# Designing a minibinder for the exposed strand of MSS4

The binder covered a surface of MSS4 made up of an exposed β-strand, the short helix before it and several nearby charged side chains. The target was the Braconidae form of this guanine nucleotide exchange factor, possibly a single domain of it, and the binder had 67 residues.

Target sequence: MMSAVIENDRETKCDANGKNNSRICCKFCPSVILNQGATTLVTHEFILPHMHPKNKDDDGQVDTINDYWLVEDMYTFENISVTKTVDNIKYLACADCEIGPVGYMDLDTKKSYVAISRVLYKDKT

Starting binder: QLEAALEILRKAFKAESDAEARQLFEELLEELSPRKDSYFTFSRTDKRVAIREGGRELRFRFKNLDQ

Structure prediction before any mutation:
């Protein structure tokens, strides 16, 4: 069964069509990652390293994250950086400040997953 | 080597439709998949793509990304 967290997120972060109801933005700079209406929520367990700046070793700490914005193909992004490969995925980071991972890209399907907890949400006003 | 990725980017820069550009970016990802240390930055806001590997960075600007 879908967790109570994902059900609340669908009600607060999605429009009637299941798409994001606001812009999805970097936590650390003004960069817009995904425009309003670009993506949908999915539940998908994945382990991501803690967010860290470019060219800094991660500290070996990870988060298990279960809720993501699914991006069907890369052309959907407004601004994104596709970074190093680990196993069969590439990590995603902010295009402008390069802090990440904000999510990952599956290299078999070419679908991308942006963690709902690693971004900010801004209205188009 | 980055030469194949650069050729794909040159074609994407000349693409005449969103569908063609989308396909070329998919080909680009297939080319970059085995390259563990290649970074690819896509900016619709700045109408720019960049590929960075090691100390090299190559940047392209194109006009038709968000038409």
């Amino acid at each position: 069964m879908m967790s109570a967290v994902i059900e609340n997120d669908r009600e607060t972060k999605c429009d009637a069509n299941g798409k994001n109801n606001s812009r999805i933005c970097c936590k650390f700079c003004p960069s817009v990652i995904l425009n309003q209406g670009a993506t949908t929520l999915v539940t998908h367990e994945f382990i991501l390293p803690h967010m860290h700046p470019k060219n800094k070793d991660d500290d070996g700490q990870v988060d298990t994250i279960n809720d993501y914005w699914l991006v069907e193909d890369m052309y959907t992004f407004e601004n994104i950086s596709v970074t190093k490969t680990v196993d069969n995925i590439k990590y995603l980071a902010c295009a402008d400040c390069e802090i990440g991972p904000v999510g990952y890209m599956d290299l078999d399907t070419k679908k991308s997953y942006v963690a709902i907890s690693r971004v900010l949400y801004k209205d188009k006003t | 080597q980055l030469e194949a990725a650069l050729e794909i980017l040159r074609k994407a820069f000349k693409a005449e439709s969103d569908a063609e550009a989308r396909q070329l970016f998919e080909e680009l990802l297939e080319e970059l998949s085995p390259r563990k240390d290649s970074y690819f930055t896509f900016s619709r806001t700045d109408k720019r793509v960049a590929i960075r590997e090691g100390g090299r960075e190559l940047r392209f600007r194109f006009k038709n990304l968000d038409q």

In the starting model, the binder's first strand paired with the target strand around I80 and V82, while its second helix lay over target M74 and Y75. All structures and binding outcomes here were computational estimates, and none was measured. Each design was built on and compared with the parent, meaning the best design up to that point.

## The paired strand and its flanking loops

Design 1 combined L32W, K36Y and T45Q. Binder L32 had grazed target K90, loop residue K36 had rested against target T85 and shared a backbone hydrogen bond with it, and T45 had hydrogen-bonded to target N79. The result was a large predicted loss. W32 reached target V82 and K90, but the backbone at position 36 switched from T85 to K90, and Q45 lost the N79 bond. The bulkier residues may have disturbed both ends of the strand pairing.

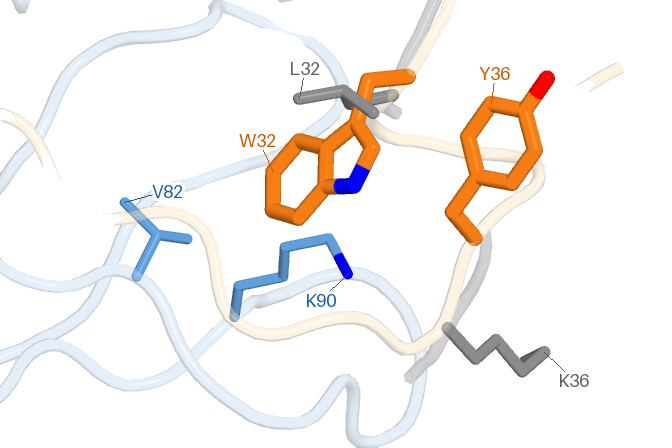
K36Y and L32W near target V82 and K90, with the old binder laid onto the new pose, old side chains in gray, new ones in orange and target residues in blue. Only one of the repeated predictions is pictured each time, with dashes for its possible hydrogen bonds; the text counts only contacts that most of the models share.

Design 2 carried K36I, F42V and R44Q. Besides the contact of K36 with target T85, the parent had F42 against target M74 and F77, and R44 bonded to the target backbone at Y75 and F77 and salt-bridged to E78. A predicted loss followed. The backbone bonds at all three positions survived, but I36 and V42 gave up their side-chain packing, and neutral Q44 could not form the salt bridge. Any of these could have contributed.

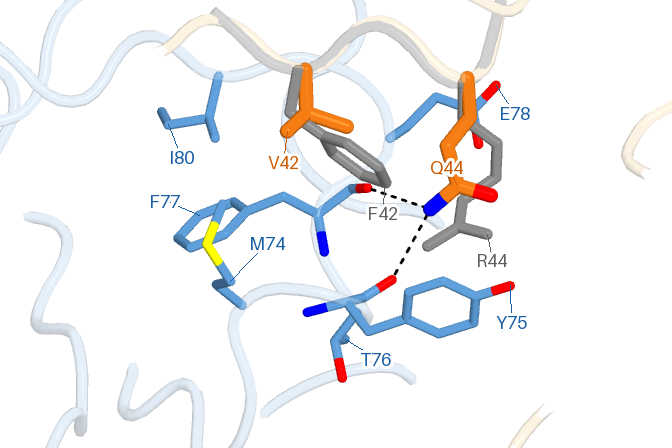
R44Q and F42V beside target M74, Y75, F77, E78 and I80.

Design 3 introduced E30Y, Y39H and T45H. Binder E30 had only brushed target K110, Y39 had lain across target T83 and K84, and T45 had bonded to target N79. This brought a predicted loss. Y30 found no lasting partner, H39 touched T83 alone and H45 kept the N79 bond. Removing an acid near K110 may have mattered, but the contacts gave no clear explanation.

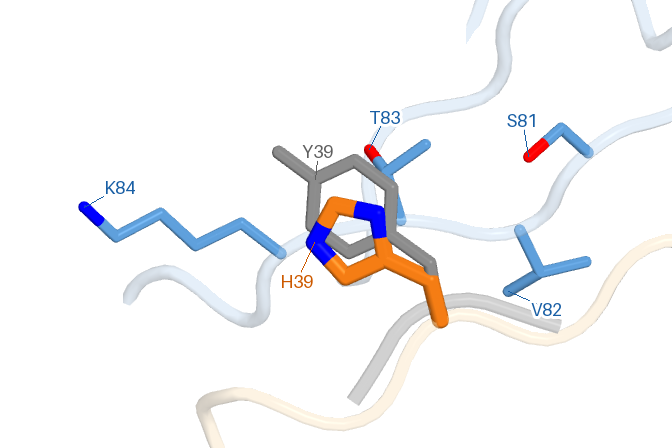
Y39H opposite target S81, V82, T83 and K84.

Design 4 paired Y39I, at the strand position facing target T83 and K84, with K47R, at a second-strand position that had no regular contact with MSS4. It gave a predicted gain and became the parent. I39 touched only T83, and R47 stayed clear of the target, so added contacts did not account for the gain. Isoleucine's β-branched side chain favors strands and may have steadied the pairing, though neither mutation was tested alone.

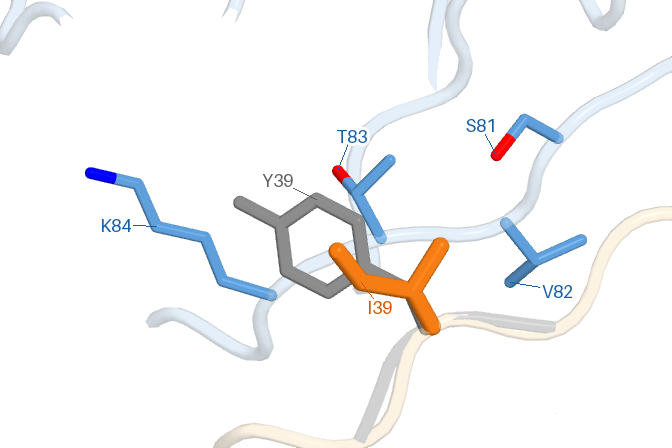
Y39I alongside target S81, V82, T83 and K84.

## The M74 patch and the charges around it

Design 5 made D18E and F40N. Binder D18 had touched and hydrogen-bonded to target Y75, while F40 had covered target M74 and paired its backbone with V82. Together they produced a predicted loss. The longer E18 lost the hydrogen bond, and N40 kept the backbone pairing but left M74. A small polar amide was probably a poor partner for methionine, although the lost Y75 bond could also have been responsible.

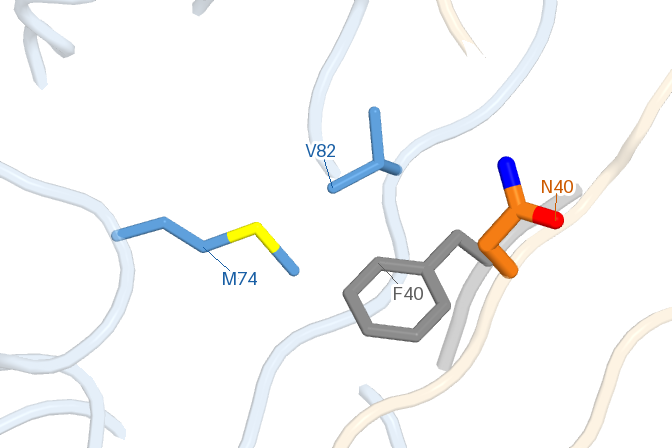
F40N near target M74 and V82.

In design 6, K36M changed the binder residue against target T85, and R52Q replaced a second-strand arginine salt-bridged to target E98. The predicted loss was large. M36 preserved the T85 contacts, whereas Q52 hydrogen-bonded to target K54 and left E98. The broken bridge was the most visible suspect, but both mutations removed positive charge.

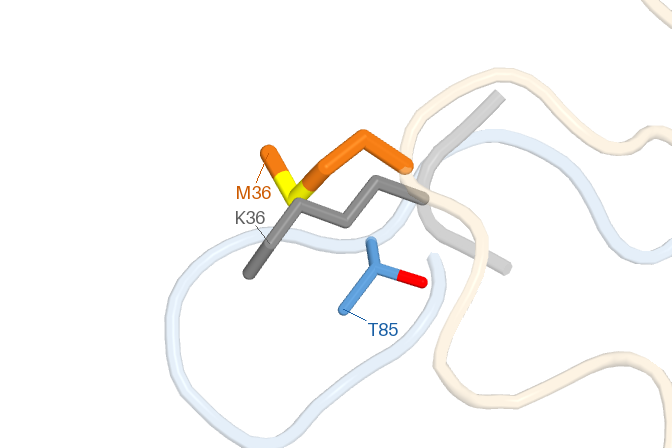
K36M next to target T85.

Design 7 tried E31M, at a helix position without a stable target partner, and F40M, at the position over target M74. Predicted binding was essentially unchanged, so the parent stayed. M31 remained out of contact, and M40 kept both the M74 packing and the V82 backbone bond. A flexible nonpolar chain apparently served as well as a ring.

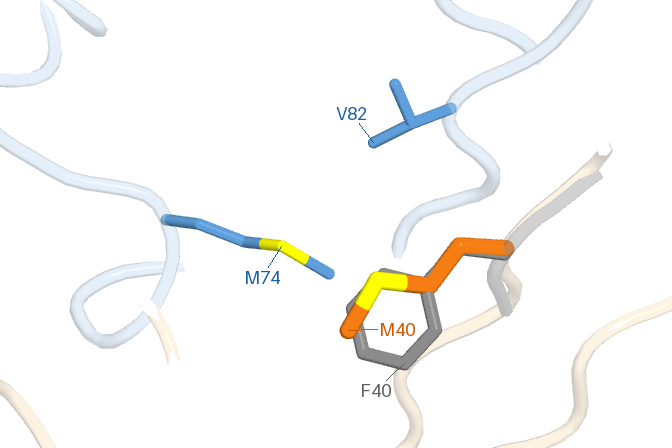
F40M with target M74 and V82.

Design 8 repeated F40M over target M74 and added S43R, replacing a serine hydrogen-bonded to target N79. There was no appreciable predicted gain or loss. M40 behaved as before, while R43 exchanged the N79 bond for a salt bridge to target D96, and binder D46 no longer sat close to that acid. The trade may simply have been even.

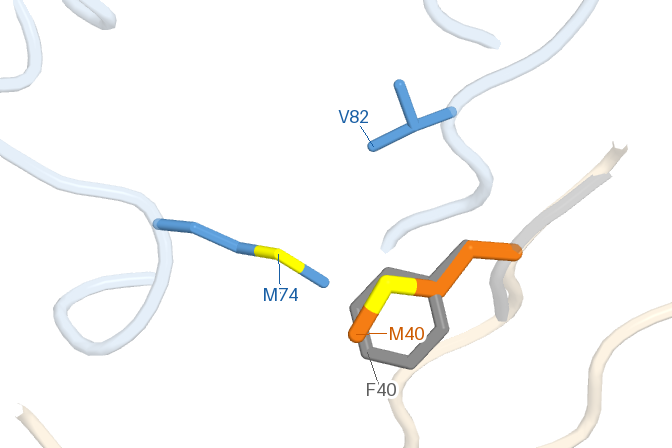
F40M beside target M74 and V82.

Design 9 brought together R22K, F40Y and F42E. Binder R22 had touched target Y75 and salt-bridged to D73, and both phenylalanines had contacted target M74, with F42 also reaching Y75. The design suffered a large predicted loss. It could not be placed reliably on MSS4, so no new contacts could be read. Putting a carboxylate and a hydroxyl into a nonpolar patch was a plausible cause, since polar groups are costly to bury without partners.

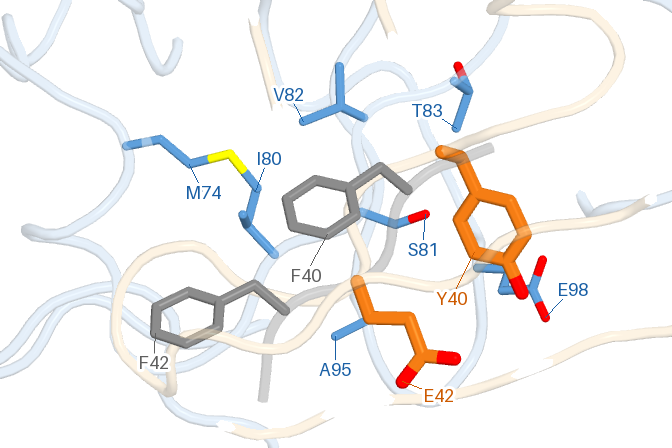
F42E and F40Y, with the variant laid onto the earlier design's pose, near target M74, I80, V82, A95 and E98.

## Around Y75 and the neighboring acids

Design 10 combined A21L, F40L and L65S. Binder A21 in the helix and L65 near the C-terminus had both touched target Y75, and F40 had touched target M74. A predicted gain made this the new parent. L21 lay against Y75, S65 withdrew from the target, and L40 kept the V82 backbone bond, showing M74 contact only in later models. The larger residue at 21 may have cradled the tyrosine better from the helix, but the three effects were not separated.

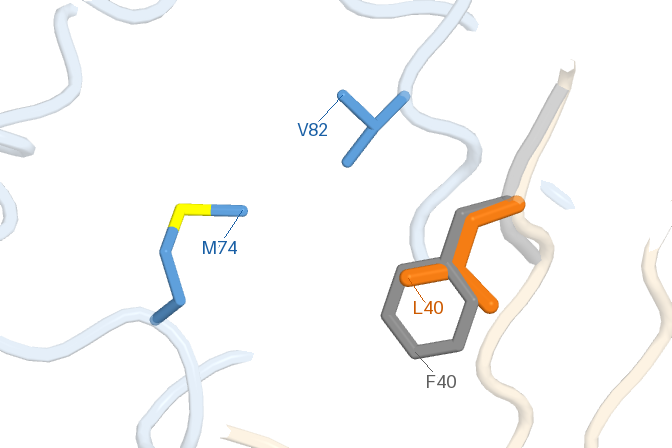
F40L shown with target M74 and V82.

Design 11 tested F42A and R44K. Binder F42 had touched target Y75, and R44 had bonded to the target from Y75 to N79, including the E78 salt bridge. Predicted binding held about level, and the parent was retained. A42 kept only its backbone bond to target I80. K44 still engaged Y75 and E78 but lost the bridge and the bonds to F77 and N79. The contacts did not explain this tolerance, which suggested that neither the ring nor the bridge was indispensable.

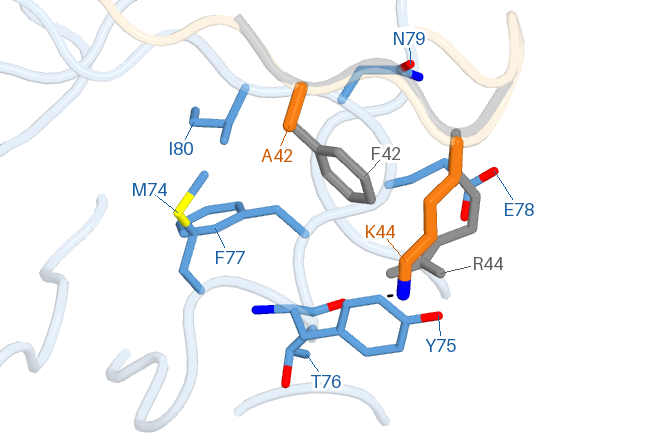
R44K and F42A along the target segment from M74 to I80.

Design 12 used D18N, F25Y and R44K. Binder D18 had hydrogen-bonded to target Y75, F25 had touched target M74 and Y75, and R44 had bridged to target E78. The prediction showed little change, and the mutations were dropped. N18 kept the Y75 bond, suggesting that a short polar group sufficed without a charge. Y25 touched only Y75, and K44 again held the Y75 backbone without the salt bridge.

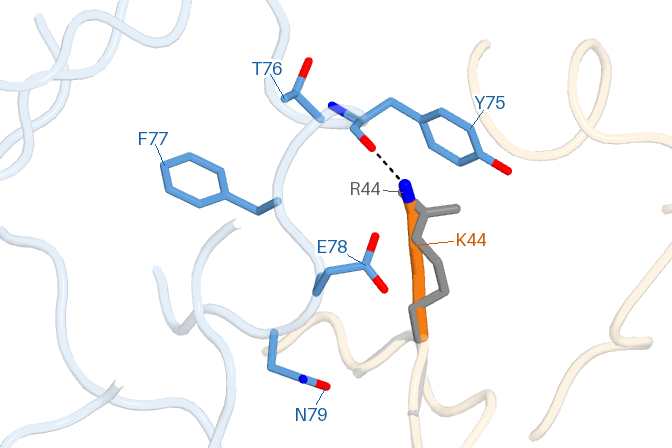
R44K against target Y75, T76, F77, E78 and N79.

Design 13 made E26R and D46Y. Each original acid had sat near a target acid, binder E26 by D73 and binder D46 by D96. The outcome was a predicted gain, and this design became the parent. R26 formed a salt bridge with D73, while Y46 only skimmed D96. Relief of charge repulsion was the likely reason, though the share of each site was unknown.

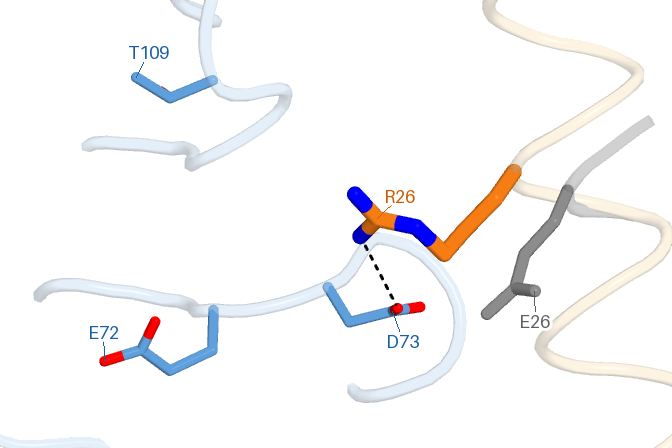
E26R near target E72, D73 and T109.

## The strand center and the E98 side

Design 14 carried L40H, R44W and R52Q. Binder L40 had contacted target M74, R44 had held the target backbone at Y75 and F77 and bridged to E78, and R52 had bridged to target E98. A large predicted loss resulted. H40 shifted from M74 to V82, W44 lost those side-chain bonds and Q52 left E98. Binder R22 took over the old bonds of R44, while D18 and L21 lost Y75. The helix had apparently moved, perhaps because tryptophan could not fill the arginine's role.

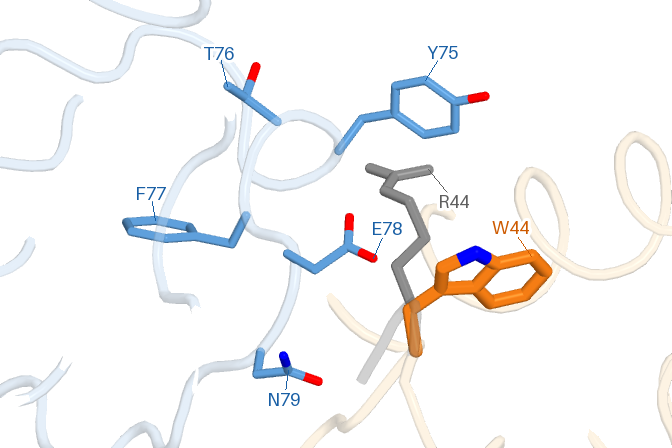
W44 from the R44W mutation beside target Y75, F77, E78 and N79.

Design 15 combined K36Y, at the binder position on target T85, with F42V, replacing a ring that touched target M74, Y75 and F77. It registered a predicted loss. Y36 kept the T85 contacts, V42 retained M74 and the I80 backbone bond, and binder R44 lost its F77 bond and E78 bridge. Since alanine had been tolerated at 42, smaller size alone was an unconvincing explanation. Valine's branching or the removal of the lysine may have mattered more.

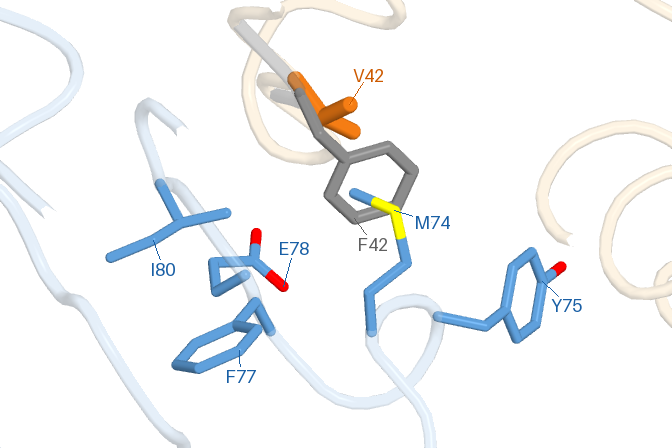
F42V among target M74, Y75, F77, E78 and I80.

Design 16 paired F25Y with R52E. Binder F25 had touched target M74 and Y75, and R52 had bridged to target E98. This ended in a predicted loss. Y25 and binder L29 both lost M74, and E52 bridged to target K54 but sat close to the like charge of E98. Because F25Y had appeared in a neutral design, the charge reversal was the likelier cause.

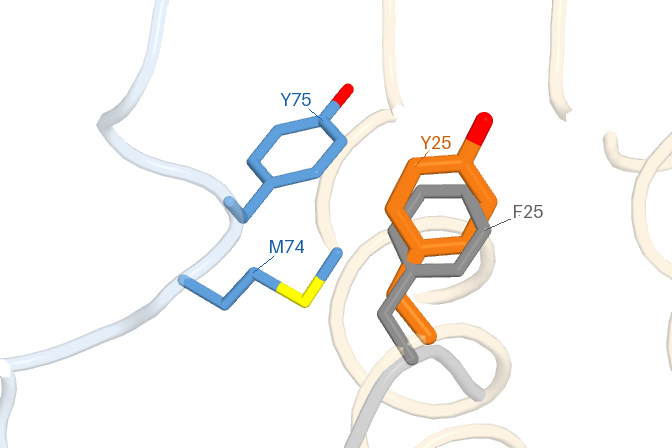
F25Y next to target M74 and Y75.

## The surface as a whole

Design 13 was the best overall, with a confidently modelled interface and a large predicted gain over the start. It carried A21L, E26R, Y39I, F40L, D46Y, K47R and L65S.

Final binder: QLEAALEILRKAFKAESDAELRQLFRELLEELSPRKDSILTFSRTYRRVAIREGGRELRFRFKNSDQ

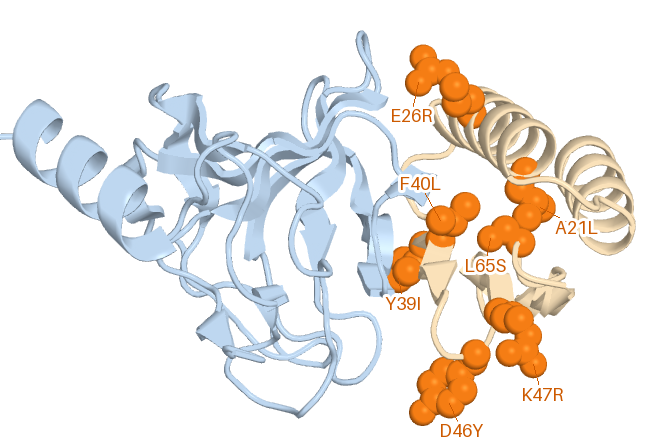
The whole final complex, with the target in pale blue, the binder in pale orange and side chains that differ from the start as orange spheres.

The predictions favored a binder strand paired with target I80 and V82 through positions 42 and 40, with isoleucine at 39 and small polar residues at 41, 43 and 45 facing target S81 and N79. Over target M74 and Y75 they favored nonpolar side chains: leucine at 21 and 29, phenylalanine at 25, and leucine, methionine or phenylalanine at 40. Phenylalanine remained at 42, although alanine was tolerated. A short aspartate or asparagine at 18 suited the hydrogen bond to Y75.

Around that patch, the predictions favored positive charge: arginines at 22 and 26 toward target D73, arginine or lysine at 44 by E78, and arginine at 52 toward E98. Every design that replaced binder K36 or R52 showed a predicted loss, though always alongside other mutations. On the same combined evidence, the features to avoid were polar side chains at 40, glutamate or valine at 42, tryptophan at 44, and acids facing target D73, D96 or E98.